Client: The target is the carboxypeptidase-like regulatory domain-containing protein from Sanguibacteroides justesenii.

Target sequence: MKKTILCCILLCSLLSTDANSTIFSTKPTLYTIMCAILNKTDNTPVEVATLTVKNKTQGGENKFTVNGGLFDLIFEAGTTLELTVEAVGYAAQKQTITITEDDVFIFYMQPE

Starting minibinder: EPSYFASEKMLKFLRRFFARFLRHRYRRQGISIPFDEDMDDEEFLKLLDEFFKTHPSVHKRFDDFFNLYREYVKARREAA

Consultant: Every structure and effect we discuss rests on a computed prediction of the interface, not on measurement.

Client: The first candidate has H to R at position 24 and S to R at position 57. In binder helix 1, H24 touches target T32 and M34 and hydrogen-bonds to D102; in helix 3, S57 has no steady contact. Does it bind less well than the starting template?

Consultant: Yes, less well, by prediction. No reliable bound arrangement emerges, so contacts cannot say which edit is responsible. The template stays.

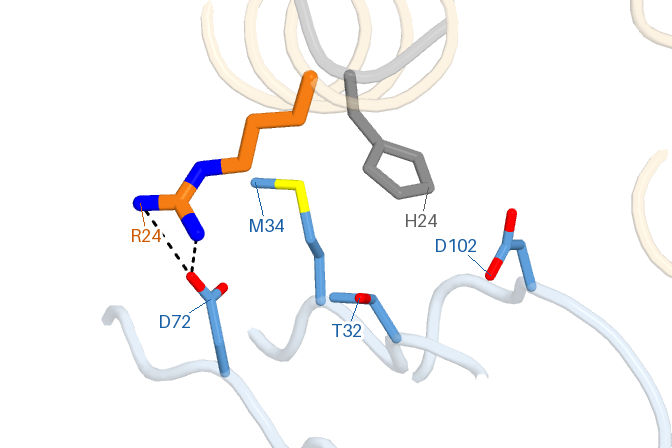
H to R at position 24, with the old side chain gray, the new one orange, and target T32, M34, D72 and D102 blue. Here and below, any dashes link polar atoms that lie close in one sampled model; the text counts only contacts that most of the models share.

Client: Next come M to R at position 10 and R to Y at position 28, both in helix 1. M10 rests against target N43, and R28 forms a salt bridge with target D102. I need something at least as good as the template. Does this qualify?

Consultant: No, it is predicted to fall short, and its placement is uncertain. Losing the charge pair may contribute. Neither edit is kept.

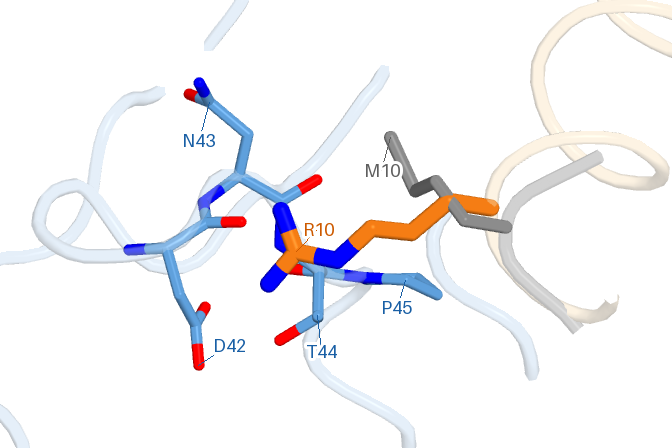
M to R at position 10, overlaid on the template's pose, near target D42, N43, T44 and P45.

Client: What would you expect from H to R at position 24, V to Y at position 58, R to K at position 61 and F to L at position 62? Besides H24's contacts, this involves helix 3, where V58 has no steady partner, R61 pairs with target E101 and D103, and F62 touches target V104.

Consultant: Expect stronger binding, probably; this becomes the template. R24 pairs with target D72, and Y58 touches target V104 and hydrogen-bonds to the D102 backbone. K61 keeps target D103, and L62 keeps target V104. New anchors on both helices may explain the gain, though no edit is isolated.

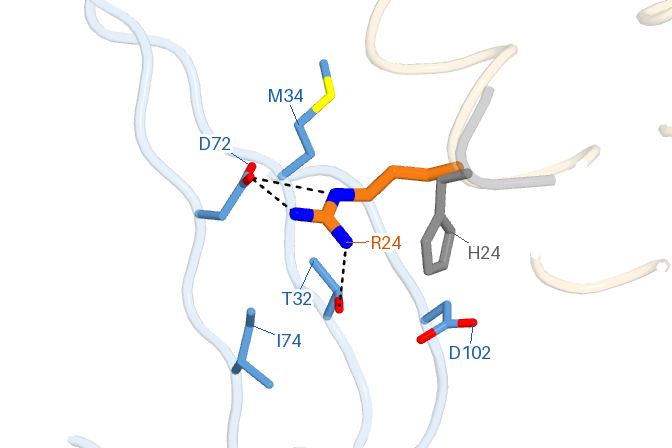
H to R at position 24, with target T32, M34, D72 and D102.

Client: Take R to Y at position 28 alone. R28 pairs with target D102 and hydrogen-bonds to the target's L30 backbone. Does this candidate hold on more tightly?

Consultant: Seemingly not; its predicted grip loosens, and no dependable pose remains. Tyrosine cannot supply the positive charge that the aspartate probably favors, so R28 stays.

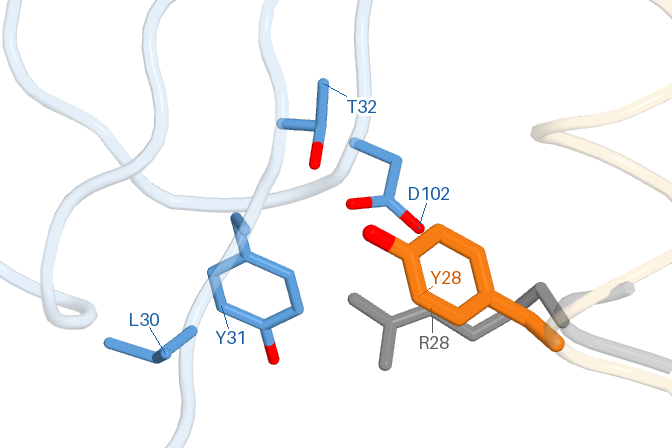
R to Y at position 28, overlaid on the template's pose, near target L30 and D102.

Client: How would you characterise S to R at position 57 with D to S at position 64? Neither helix 3 residue has a steady target contact.

Consultant: The modelled bound state is stabilised, and both edits carry forward. R57 pairs with target E101 and hydrogen-bonds to the D102 backbone, while S64 finds no partner. Adding a positive charge and removing a negative one could both suit this acidic surface. The template now holds R24 and R57, which fared worse together earlier, so their surroundings seem to matter.

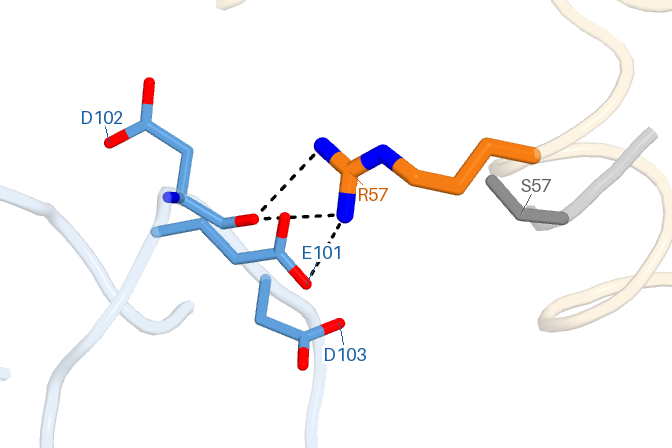
S to R at position 57, with target E101, D102 and D103.

Client: Is P to E at position 34 deleterious? This binder loop residue makes no lasting contact with the target.

Consultant: Yes, deleterious in the prediction, so proline stays. Glutamate makes no steady contact either, leaving the result unexplained at the interface. Perhaps proline's rigidity helps shape the loop.

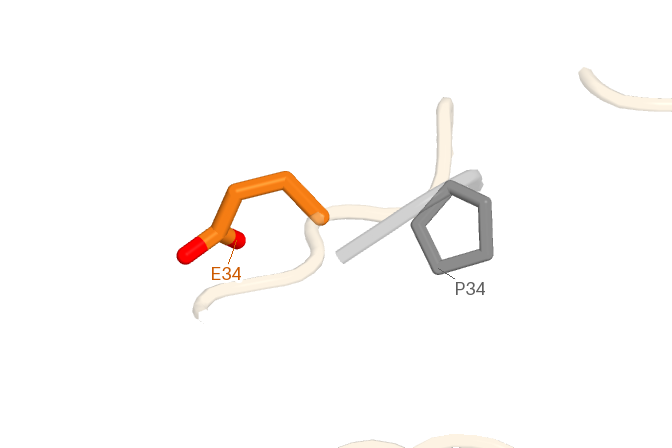
P to E at position 34, with the old binder overlaid on the new pose and no target residue close enough to draw.

Client: Consider F to Y at position 13 and F to E at position 21, in helix 1. F13 lies against target L38, P45 and L70, and F21 against target M34 and V104. Does this bind less well than the template?

Consultant: Yes, far less well by prediction, with no trustworthy pose, and it is dropped. Burying a hydroxyl and a charge against nonpolar side chains is probably costly, though their effects cannot be separated.

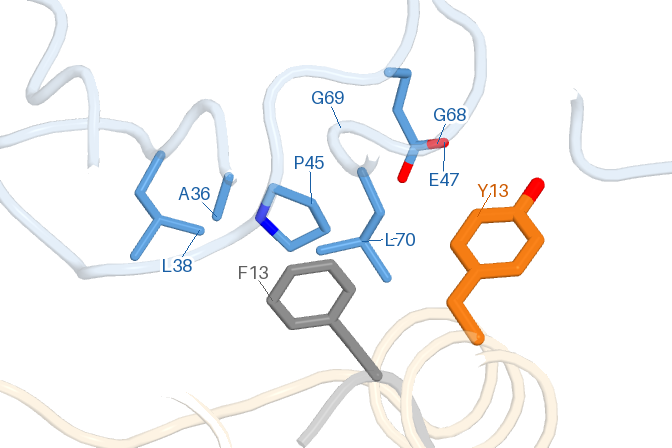
F to Y at position 13, with target L38, P45 and L70.

Client: Now take R to G at position 16, R to Q at position 20, R to K at position 28 and Y to K at position 58. R16 meets target G68 and L70, R20 target M34 and D72, and R28 target L30 and D102; Y58 grazes target D102 and D103. Does this at least match the template?

Consultant: No, it is predicted to fall far short, and cannot be placed reliably. Glutamine gives up the charge facing target D72, and glycine may loosen the helix, but any of the four could contribute. None is kept.

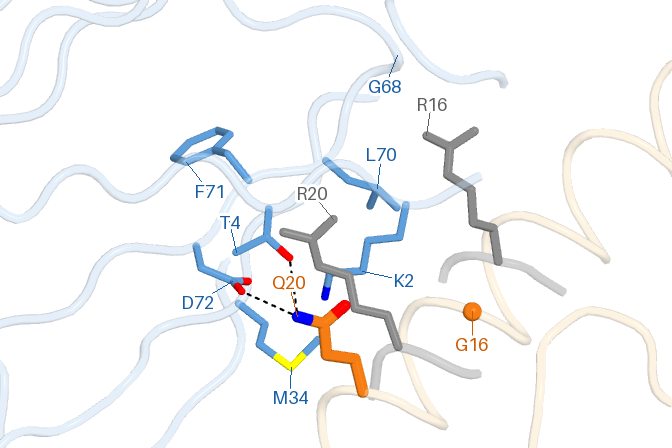
R to Q at position 20 and R to G at position 16, with target M34, G68, L70 and D72.

Client: What should I expect from M to F at position 10? M10 sits against the target loop at N43 and T44.

Consultant: Expect weaker binding, likely, so M10 stays. F10 touches only target N43, suggesting that a flexible chain follows this loop better than a rigid ring.

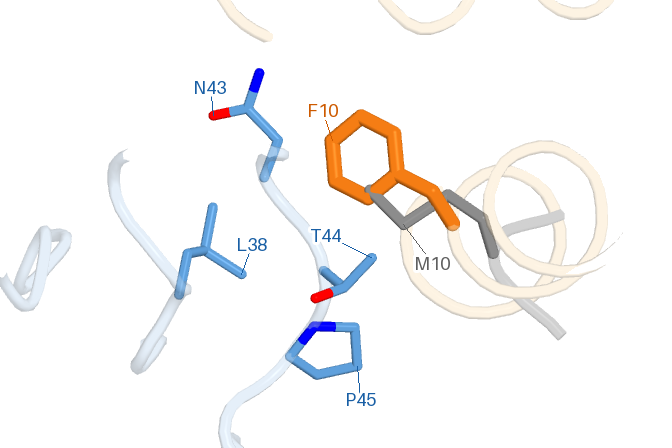
M to F at position 10, with target L38, N43, T44 and P45.

Client: Does R to M at position 20 with R to Y at position 28 tighten the hold? These arginines form salt bridges with target D72 and D102, respectively.

Consultant: Seemingly not; the modelled grip loosens, and the template stands. M20 touches target K2, M34 and L70, while Y28 only brushes target D102. Both salt bridges vanish, as does R16's hydrogen bond to target G68, and the added packing apparently cannot compensate.

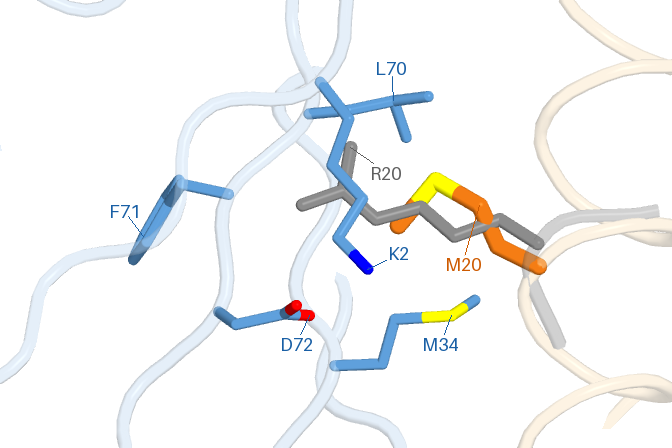
R to M at position 20, with target K2, M34, L70 and D72.

Client: How do K to A at position 9 and F to V at position 65 affect the bound state? K9 in helix 1 pairs with target E47; F65 in helix 3 contacts target L38 and I106.

Consultant: It is predicted to be stabilised, making this the template. A9 has no steady contact, and V65 only skims target L38, I106 and Y108. However, Y58 gains packing against target D103 and V104, and S64 hydrogen-bonds to target Y108. A smaller side chain may let helix 3 settle better, though either edit could be responsible.

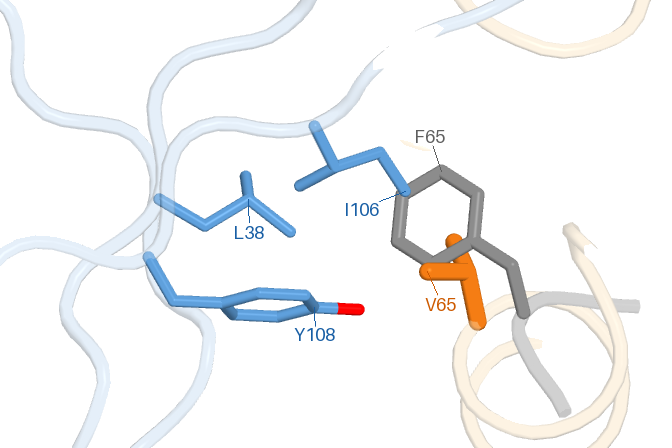
F to V at position 65, with target L38, I106 and Y108.

Client: On this template, is M to F at position 10 deleterious? M10 still touches target N43 and T44.

Consultant: Yes, strongly so in the prediction, and it is discarded. F10 reaches target N43, T44 and P45, but binder R16 loses target L70. The ring might shift helix 1, though the contacts hardly explain so large a drop.

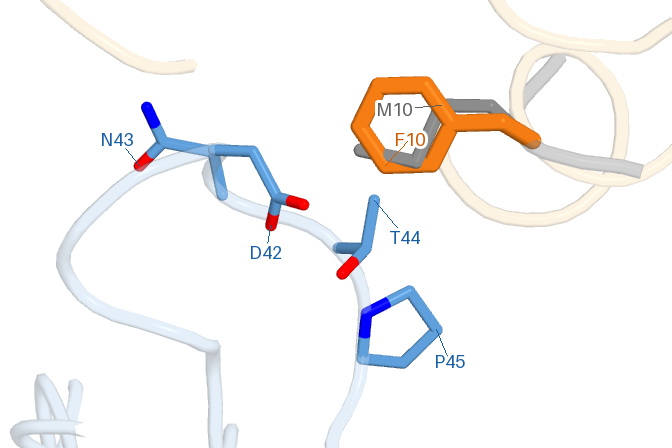
M to F at position 10, with target D42, N43, T44 and P45.

Client: Next are F to L at position 21 and K to M at position 61. F21 touches target M34; K61 lies against target V104 and pairs with D103. Does this candidate bind less well?

Consultant: Yes, its computed binding is far weaker, so neither edit stays. L21 retains target M34 and M61 retains target V104, but the salt bridge goes. R57 also loses contacts with target E101 and D102, and L62 with target V104. Removing the charge may unsettle helix 3, and the smaller leucine could contribute.

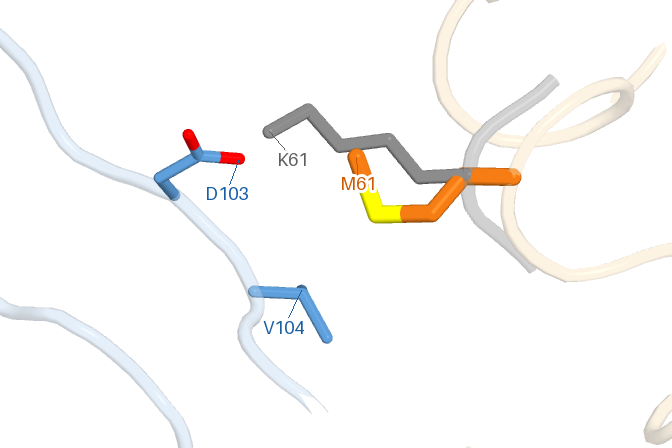
K to M at position 61, with target D103 and V104.

Client: L68 in helix 3 rests on target N43. With the template as the bar, does L to T at position 68 clear it?

Consultant: Yes, and it is predicted to surpass it by far, becoming the template. T68 keeps the contact and adds a hydrogen bond to target N43. Binder S64 trades target Y108 for hydrogen bonds to N43, and F17 gains target I106. A small hydroxyl-bearing residue probably suits the asparagine's amide better than leucine does.

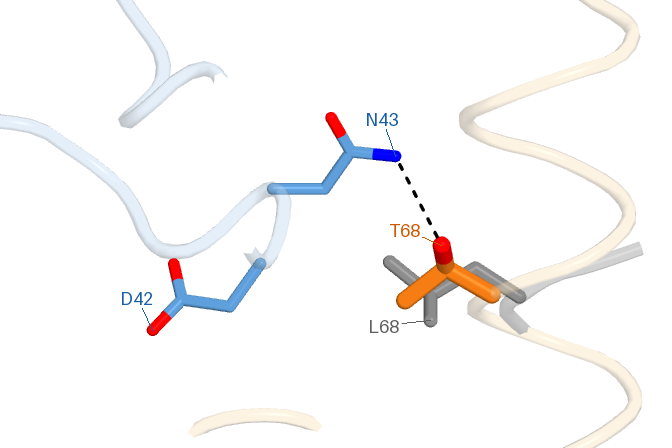
L to T at position 68, with target D42 and N43.

Client: What would you expect from F to Q at position 21, Y to R at position 58, K to F at position 61 and L to K at position 62? All four touch target V104. F21 also meets target M34, Y58 target D102, K61 target D103, and L62 target I106.

Consultant: Expect much weaker binding, likely, with no convincing pose. Three polar replacements face a nonpolar patch and a salt bridge is removed, which plausibly mismatches the surface. The template is unchanged.

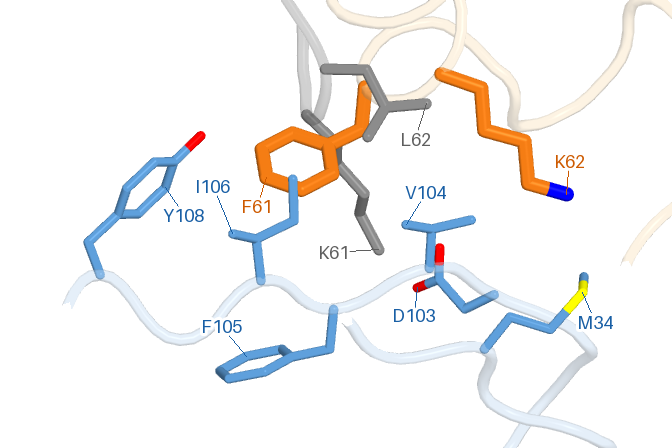
K to F at position 61 and L to K at position 62, with target D103, V104 and I106.

Client: Does F to Y at position 21 with Y to W at position 58 hold on more tightly? F21 contacts target M34 and V104; Y58 contacts target V104 and hydrogen-bonds to the D102 backbone.

Consultant: Seemingly not; the predicted grip loosens, so both are left out. Y21 keeps the same partners, while W58 touches target D103 and V104 without that hydrogen bond. Binder F17, R28 and K61 each lose some packing. Being aromatic is apparently not enough at one or both positions.

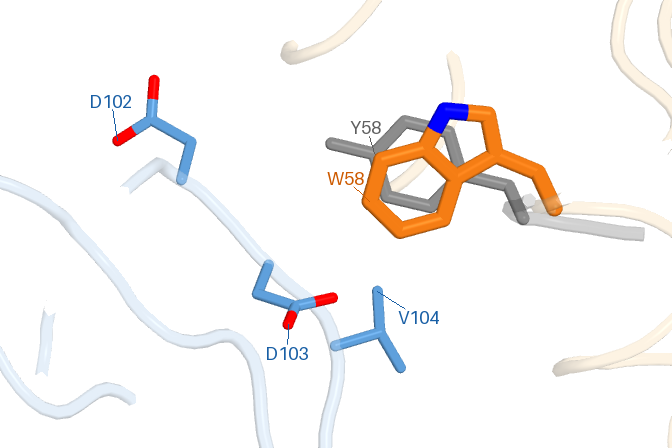
Y to W at position 58, with target D102, D103 and V104.

Client: How would you characterise R to P at position 57 with Y to M at position 58? R57 pairs with target E101 and D103, and Y58 holds target D102 and V104.

Consultant: The modelled bound state is greatly destabilised, with no reliable placement, and both edits are rejected. The charge and hydroxyl are gone, and proline may distort helix 3.

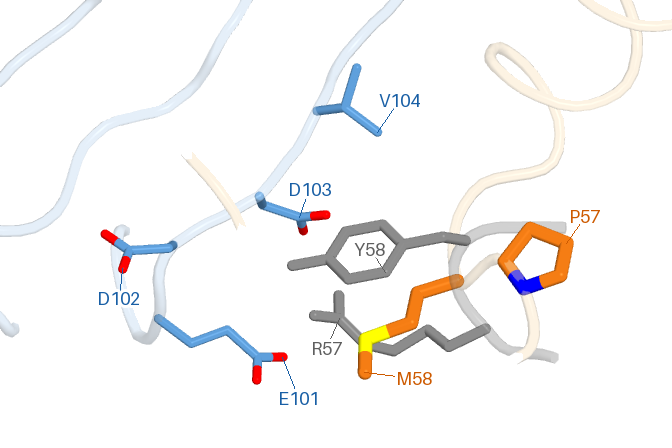
R to P at position 57 and Y to M at position 58, overlaid on the template's pose, near target E101 through V104.

Client: Which design comes out best?

Consultant: The candidate that introduces T68, predicted to bind far better than the start. It also carries A9, R24, R57, Y58, K61, L62, S64 and V65.

Its sequence: EPSYFASEAMLKFLRRFFARFLRRRYRRQGISIPFDEDMDDEEFLKLLDEFFKTHPRYHKKLDSVFNTYREYVKARREAA

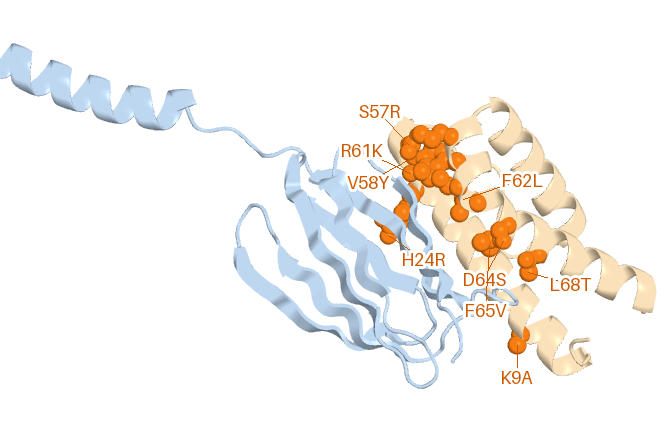
The final complex, with the target pale blue, the binder pale orange and side chains that differ from the start as orange spheres.

Client: What does this target want from a binder?

Consultant: The predictions favor a nonpolar centre, with binder F13, F17, F21, L62 and V65 covering the target's strand residues M34, A36, L38, L70, V104 and I106. Around it they favor positive charges: R20 and R24 for target D72, R28 for target D102, and R57 and K61 for target E101 and D103. Tyrosine suits position 58, combining packing with a hydrogen bond to the target backbone. At the target's N43 loop, they favor flexible M10 and the small polar S64 and T68.

They disfavor phenylalanine at binder position 10, tyrosine at 28 and glutamate at 34. Less specifically, since those edits come in groups, they argue against putting polar residues into the nonpolar centre, removing the surrounding positive charges, or placing glycine or proline in the contacting helices.